Antibody variants against a RelE/ParE family toxin

The target was a type II toxin-antitoxin system RelE/ParE family toxin from Micrococcales.

Target sequence: MTEHKPVQLLDGSSVVLAIVRPSGACDTQEFLRSLNFRFLARYQRYLEYLRDGVLIKSPENFRRLSLPGSAAVVFEIKVDKYRLYIVRFRSAWYATHGRVKPKDNQVNQEIKKALEIFWEGIGDVS

Starting antibody Fv, numbered sequentially along each chain: VH: EVQLVQSGAEVKKPGSSVKVSCKASGGTSIMFTVSWVRQAPGQGLEWMGGILPKNGATNYAQKFQGRVTITADESTSTAYMELSSLRSEDTAVYYCARGPAGYSELAIWGQGTLVTVSS VL: NFMLTQPHSVSESPGKTVTISCTRSSGSIGSGYVYWYQQRPGSAPTTVIYRNDKRASGVPDRFSGSIDSSSNSASLTISGLKTEDEADYYCQSSDSSGTVAVFGGGTKLTVL

Computed backbone of the complex, before any changes:
């Protein structure tokens, strides 16, 4: 079986990861590749906070987007006009994709997309 | 475990350029930087600049702006630092260091490359 | 823009405790993580403390890091001092966005 396991976002962290699709594509990496250095540094700081259990200021930079009772809960990390979608599952965080801030009527589509990318990537290991 | 191995020592004449390589093994993370730090004999550590290899973005210390070029080749996991218009005061050990994206942590250091600029 | 100021040298006897300070010139010491590096003569620096107070792998627990907001400084403390601790020690931090790295001037620790 092809094994495209989640990859580390930060060196040595098994708890802050990015999903790799069964095709080998990593939407999070493509998003981060598109950002200038200032915004990359801010995302890196927030991902370190998630690794370390340090609170990110909510709702300014971090927001839960789906119901907390779900097995996989979707959050967004906000930097300027950008949004990085990240799924809390068990003891880890899984980044799925990022984009420019969606219109309000598009937010549910992004939640759905995040969950689809997450389950596609995690289920591939089973 | 990430390891950084640098190219060997160099002796250069004033006015020339030097290009030092830094090859990484073992690293698989998306968000990392490679920084270049130098140390003149008997002196402290001085950050020169860095690159995010997965993105290609660079940032340089103001002192080196215009003389330093930092590049990366993702296919070989190698970063490069080129310093031009060399002067005797550029004699130093040049280190690469790897950390998370941004420059908040320099967790892993290469062995250093001595560059001697003889007058 | 900011500077990190360390004492040029410190010395202490084996078995004692030494503290090396790292004072930030502007902005809060807490606005970025502080890192400490050890450098023995002829060797590359190695990390001893990361993210203010966490020991790097293999570093004895007699090394500790701390932050003091009232003096706007960080400290590296080495208890039970051994002769092998004789080295240069550098603190390092960054601006709040992590776009530049700033080193302190370094402290030569002598173990008498």

All structures and binding effects described here were computed, and none was measured.

1. The first trial combined heavy M31L with light G32N. Heavy Met31, in CDR-H1, lay against target Leu9, Leu32, Tyr43, Gln44 and Leu47, while light Gly32 had no lasting contact. The pair ranked better than the start and became the baseline. Heavy Leu31 kept the main-chain hydrogen bond to target Leu9 and rested on Leu10, Leu32 and Gln44; light Asn32 found no steady partner. The less flexible leucine may have suited this largely hydrophobic patch, although neither replacement was tested alone.

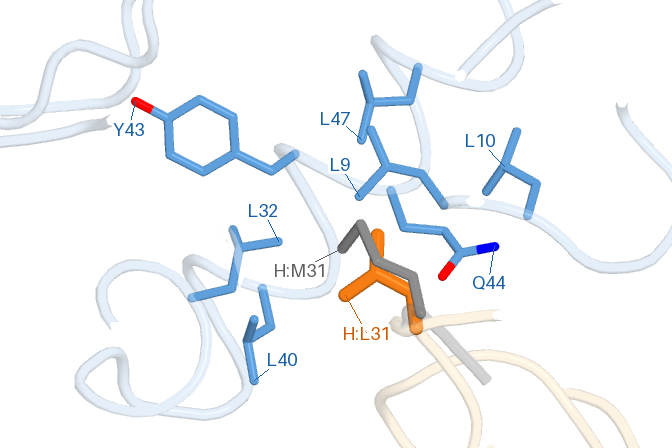
Heavy M31L among target Leu9, Leu10, Leu32 and Gln44, with the old side chain gray, the new one orange and target residues blue. In every panel, a dashed line is a polar contact in that particular model; the text follows the consensus of the predictions, so the two can differ.

2. Heavy L52I altered a CDR-H2 leucine that leaned on target Phe37. The variant underperformed the baseline in silico and was dropped. Heavy Ile52 reached both target Phe37 and Leu40, and light Thr99 also met that phenylalanine, so the contacts did not explain the loss.

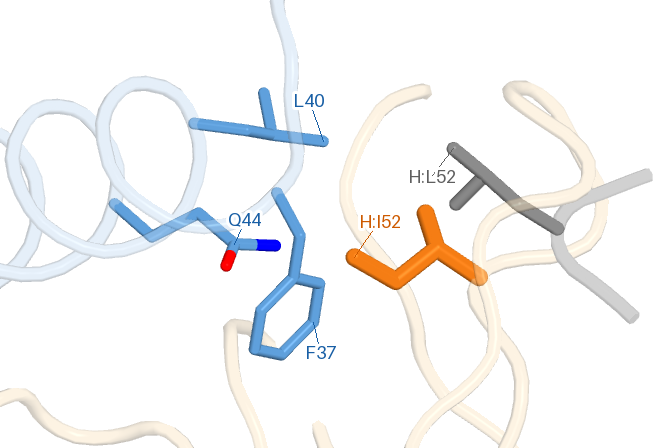
Heavy L52I beside target Phe37, Leu40 and Gln44.

3. Heavy S29D replaced a CDR-H1 serine that sat against target Gln8, Leu10 and Asp11 and hydrogen-bonded to the aspartate. Predicted affinity decreased sharply, and the serine stayed. The complex could not be modelled reliably, but a carboxylate here would probably have turned the hydrogen bond with target Asp11 into a repulsion.

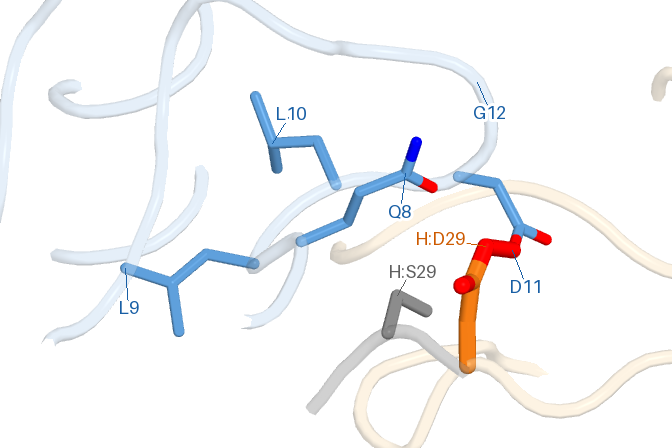
Heavy S29D beside target Gln8, Leu10 and Asp11.

4. Heavy L31N put an amide in place of the leucine touching target Leu10, Leu32 and Gln44. It ranked far worse than the baseline and was discarded. No dependable pose emerged. Asparagine is roughly leucine's shape, so the likely cost was burying a polar group among the target's leucines.

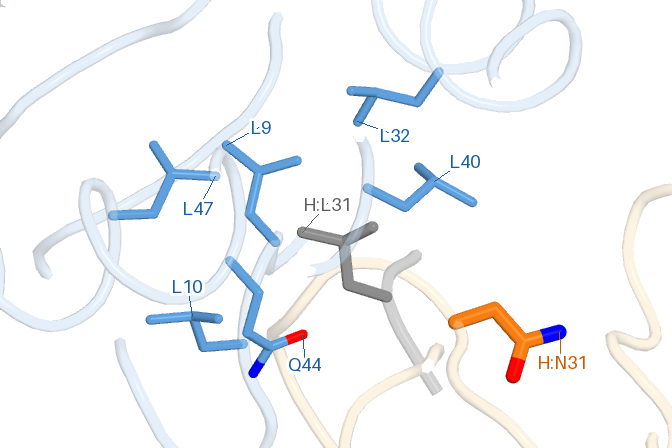
Heavy L31N, laid onto the earlier design's pose, near target Leu9, Leu10, Leu32 and Gln44.

5. Heavy S29Y and L31Y together changed the serine bonded to target Asp11 and the leucine resting on target Leu10, Leu32 and Gln44. The combination was predicted to be severely damaging, and the baseline stood. The antibody's placement became uncertain. Two large rings may have been too much for a loop lying so close to the target's backbone.

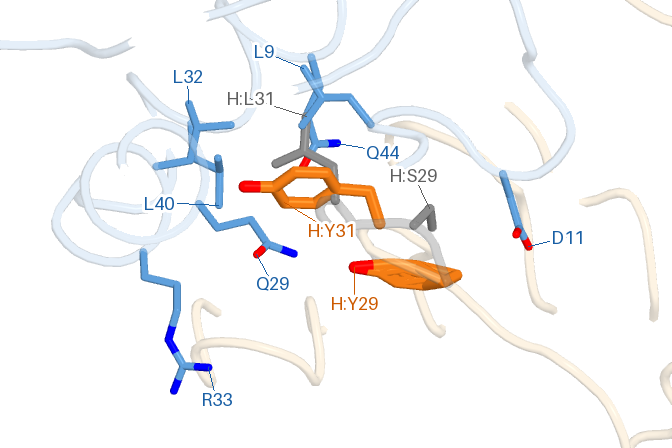
Heavy S29Y and L31Y with target Leu9, Asp11, Leu32 and Gln44.

6. Heavy Y103W enlarged a CDR-H3 aromatic that contacted target Phe37. It ranked about level with the baseline and was not adopted. Heavy Trp103 only grazed target Ala41 and Gln44. Heavy Pro100 and Ala101 lost their contacts with that glutamine, while heavy Leu31 and Asn55 gained hydrogen bonds, so gains and losses may have cancelled.

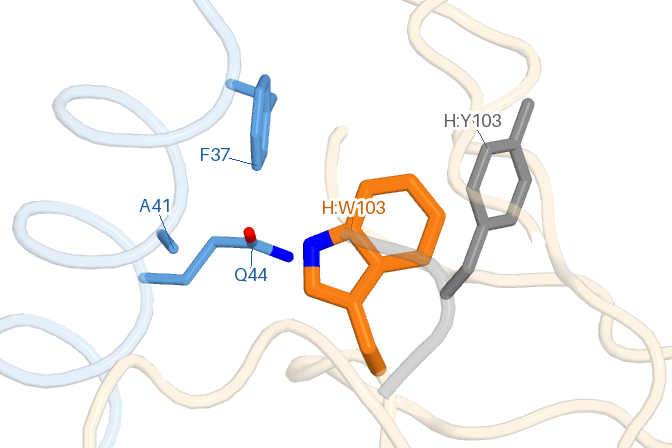
Heavy Y103W near target Phe37, Ala41 and Gln44.

7. Heavy L31Y, now alone, replaced the leucine lying on target Leu10, Leu32 and Gln44. It underperformed heavily in silico, so leucine remained. There was no trustworthy model of the complex, but the phenol was plausibly too long or too polar for the site. This replacement could have been enough to account for trial 5, leaving the effect of heavy Tyr29 unresolved.

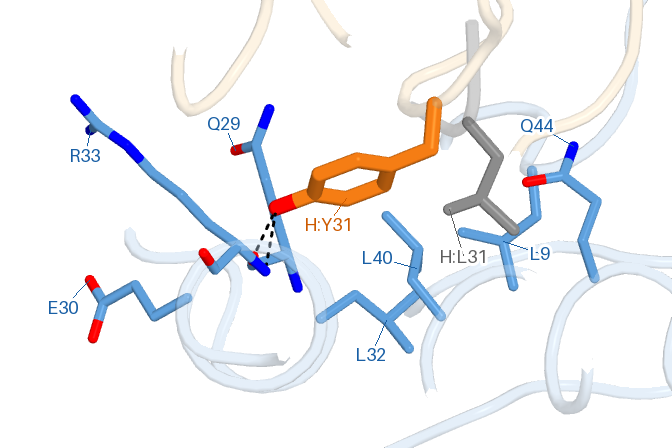
Heavy L31Y with target Leu9, Leu32, Leu40 and Gln44.

8. Heavy A101V added two methyl groups to a CDR-H3 alanine whose backbone hydrogen-bonded to target Gln44. Predicted affinity increased greatly, and the variant became the baseline. Heavy Val101 preserved that bond and settled against target Leu40, Ala41 and Gln44. Nearby, target Phe37 exchanged heavy Leu52 for light Thr99 as a partner. Valine probably filled space on the helix face that alanine had left open.

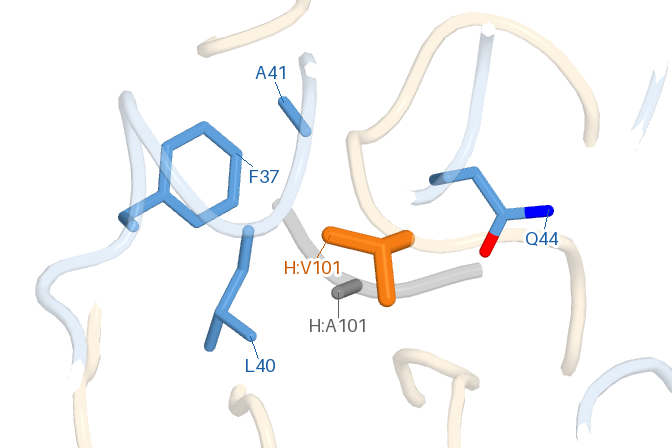
Heavy A101V beside target Phe37, Leu40, Ala41 and Gln44.

9. Heavy F32Y added a hydroxyl to a CDR-H1 ring that only brushed target Asp11. The replacement was predicted to be tolerated, with no clear gain, and was not kept. Heavy Tyr32 stayed just as marginal to the aspartate, suggesting that the hydroxyl had found nothing useful to do.

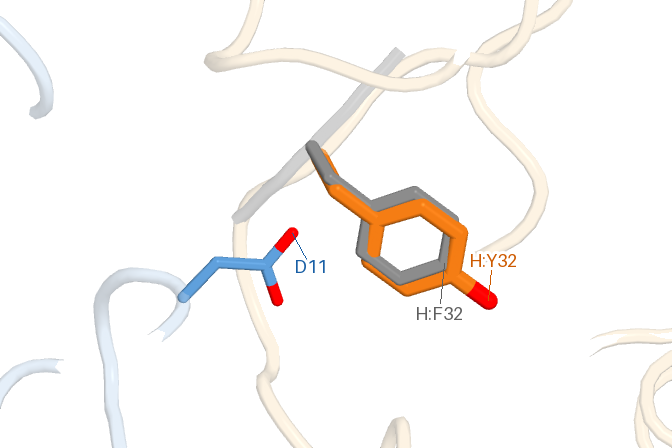
Heavy F32Y near target Asp11.

10. Heavy L31F and P100A changed the leucine contacting target Leu10, Leu32 and Gln44, along with a CDR-H3 proline resting on the same glutamine. The pair ranked far worse than the baseline and was set aside. Heavy Phe31 additionally reached target Leu40, Tyr43 and Leu47 but lost the main-chain bond to Leu9, and heavy Ala100 scarcely met the glutamine. The ring may have displaced CDR-H1, though losing the proline could also have contributed.

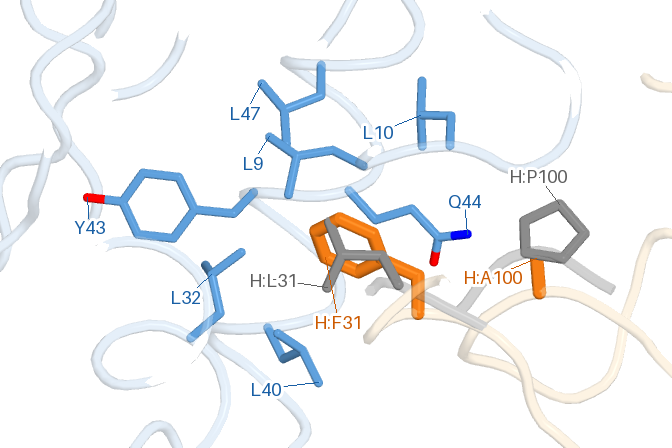
Heavy L31F and P100A among target Leu9, Leu32, Tyr43, Gln44 and Leu47.

11. Heavy I108E introduced an acid at a CDR-H3 position in glancing contact with target Asp11. Predicted affinity decreased steeply, leaving the baseline unchanged. Heavy Glu108 made no persistent contact, heavy Ser29 rearranged its hydrogen bonds, and heavy Leu31 lost its backbone bond to target Leu9. Repulsion from target Asp11 may have unsettled the whole loop pairing.

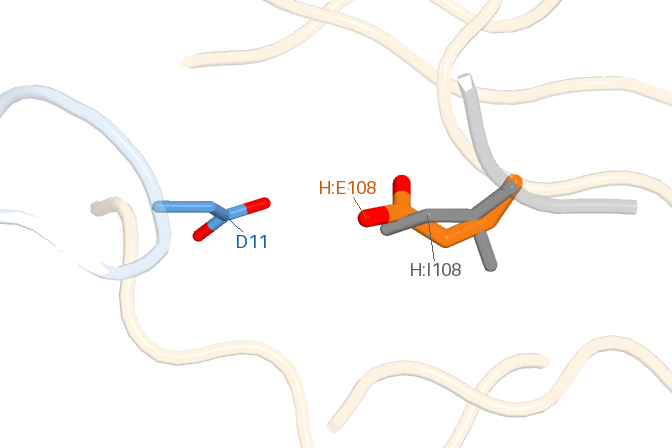
Heavy I108E near target Asp11.

12. Heavy P100Y replaced the proline that lay against target Gln44. This was predicted to be highly damaging, and proline was retained. Heavy Tyr100 touched target Leu10, Asp11 and Gln44 and bonded to the aspartate's backbone. However, heavy Glu105 came close to target Glu48, and heavy Asn55 lost its bond to the backbone of target Leu35. Proline may have held CDR-H3 in a shape worth more than the added contacts.

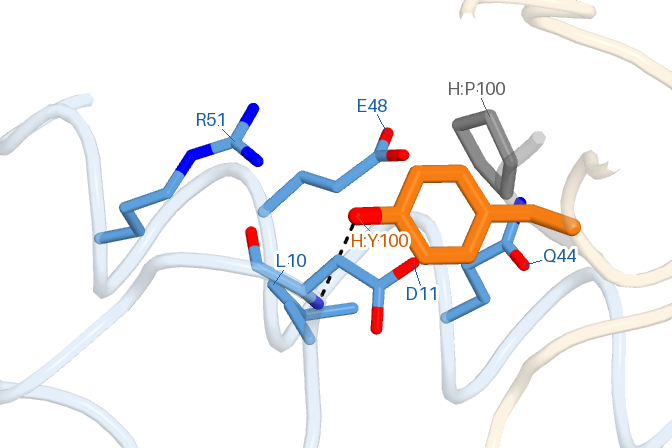
Heavy P100Y with target Leu10, Asp11, Gln44 and Glu48.

13. Heavy T28H and I30F came together in CDR-H1. The threonine had hardly reached target Gln8, whereas the isoleucine nestled against target Val7, Leu9 and Gln29 and shared a main-chain bond with Gln8. In silico, the pair underperformed the baseline by a wide margin and went no further. No binding mode could be assigned with confidence. Crowding by heavy Phe30 seemed plausible, but the histidine's part could not be separated.

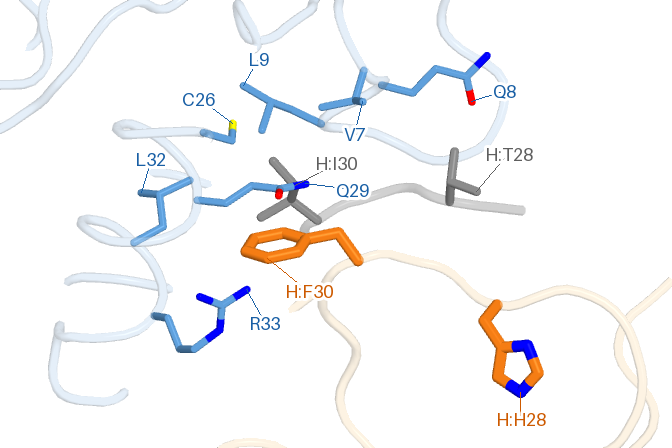
Heavy T28H and I30F beside target Val7, Gln8, Leu9 and Gln29.

14. Heavy V101Q and G102I altered the valine on target Leu40, Ala41 and Gln44 and a glycine that skimmed target Phe37. The variant ranked far worse, and the baseline held. Its pose was too uncertain to read. Glutamine may have spoiled the hydrophobic fit, or isoleucine may have crowded a turn that needed glycine.

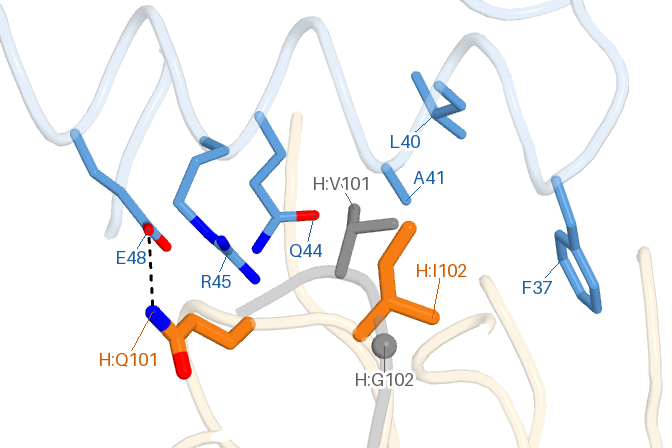
Heavy V101Q and G102I with target Phe37, Leu40, Ala41 and Gln44.

15. Heavy K54V replaced a CDR-H2 lysine whose only steady contact was a backbone hydrogen bond to target Arg33. It outperformed the baseline in silico and was carried forward. Heavy Val54 kept the bond and added packing against target Leu32, Arg33 and Leu40, while heavy Glu74 gained a hydrogen bond to target Gln29. The benefit probably came from covering nonpolar surface, perhaps helped by removing a positive charge near the arginine.

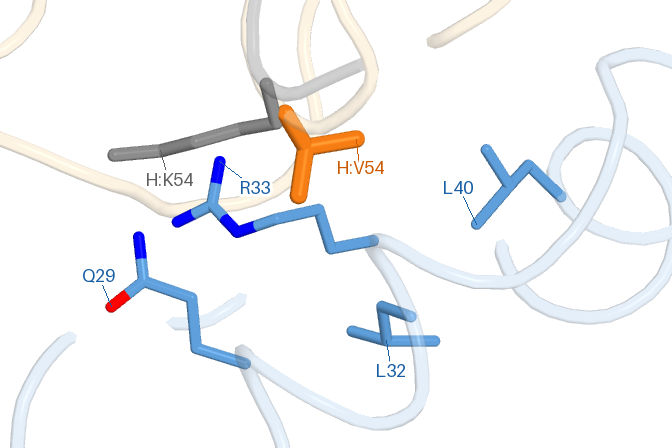
Heavy K54V beside target Gln29, Leu32, Arg33 and Leu40.

The best design overall carried heavy M31L, K54V and A101V with light G32N. It ranked far better than the start, and its interface was predicted with confidence.

Final sequence: VH: EVQLVQSGAEVKKPGSSVKVSCKASGGTSILFTVSWVRQAPGQGLEWMGGILPVNGATNYAQKFQGRVTITADESTSTAYMELSSLRSEDTAVYYCARGPVGYSELAIWGQGTLVTVSS VL: NFMLTQPHSVSESPGKTVTISCTRSSGSIGSNYVYWYQQRPGSAPTTVIYRNDKRASGVPDRFSGSIDSSSNSASLTISGLKTEDEADYYCQSSDSSGTVAVFGGGTKLTVL

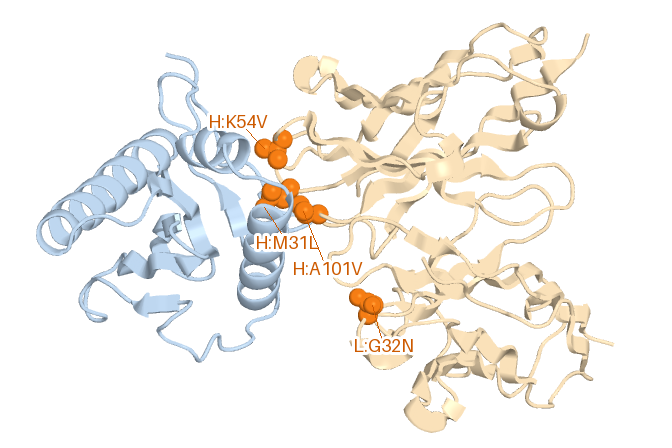
The whole final complex, with the target pale blue, the antibody pale orange and side chains that differ from the start as orange spheres.

The predictions favored an interface carried mainly by the heavy chain. CDR-H1 paired its backbone with target Gln8 and Leu9, and did best with a small hydrogen-bonding serine at heavy position 29 followed by aliphatic Ile30 and Leu31. Against the target's helical surface, compact hydrophobic side chains were preferred: leucine at heavy 52, valine at heavy 54 and 101, and proline at heavy 100. Salt bridges from heavy Arg98 to target Asp11 and from heavy Glu74 to target Arg33 were present at start and finish, though neither was tested. Heavy 32 and 103 each tolerated another aromatic.

The models argued against acids near target Asp11, asparagine or tyrosine at heavy 31, isoleucine at heavy 52 and tyrosine at heavy 100. Phenylalanine at heavy 30 or 31 and larger residues at heavy 101 and 102 were also suspect, but were tried only in pairs. Extra contacts alone were not enough; the predictions favored modest aliphatic replacements that kept their backbone hydrogen bonds intact.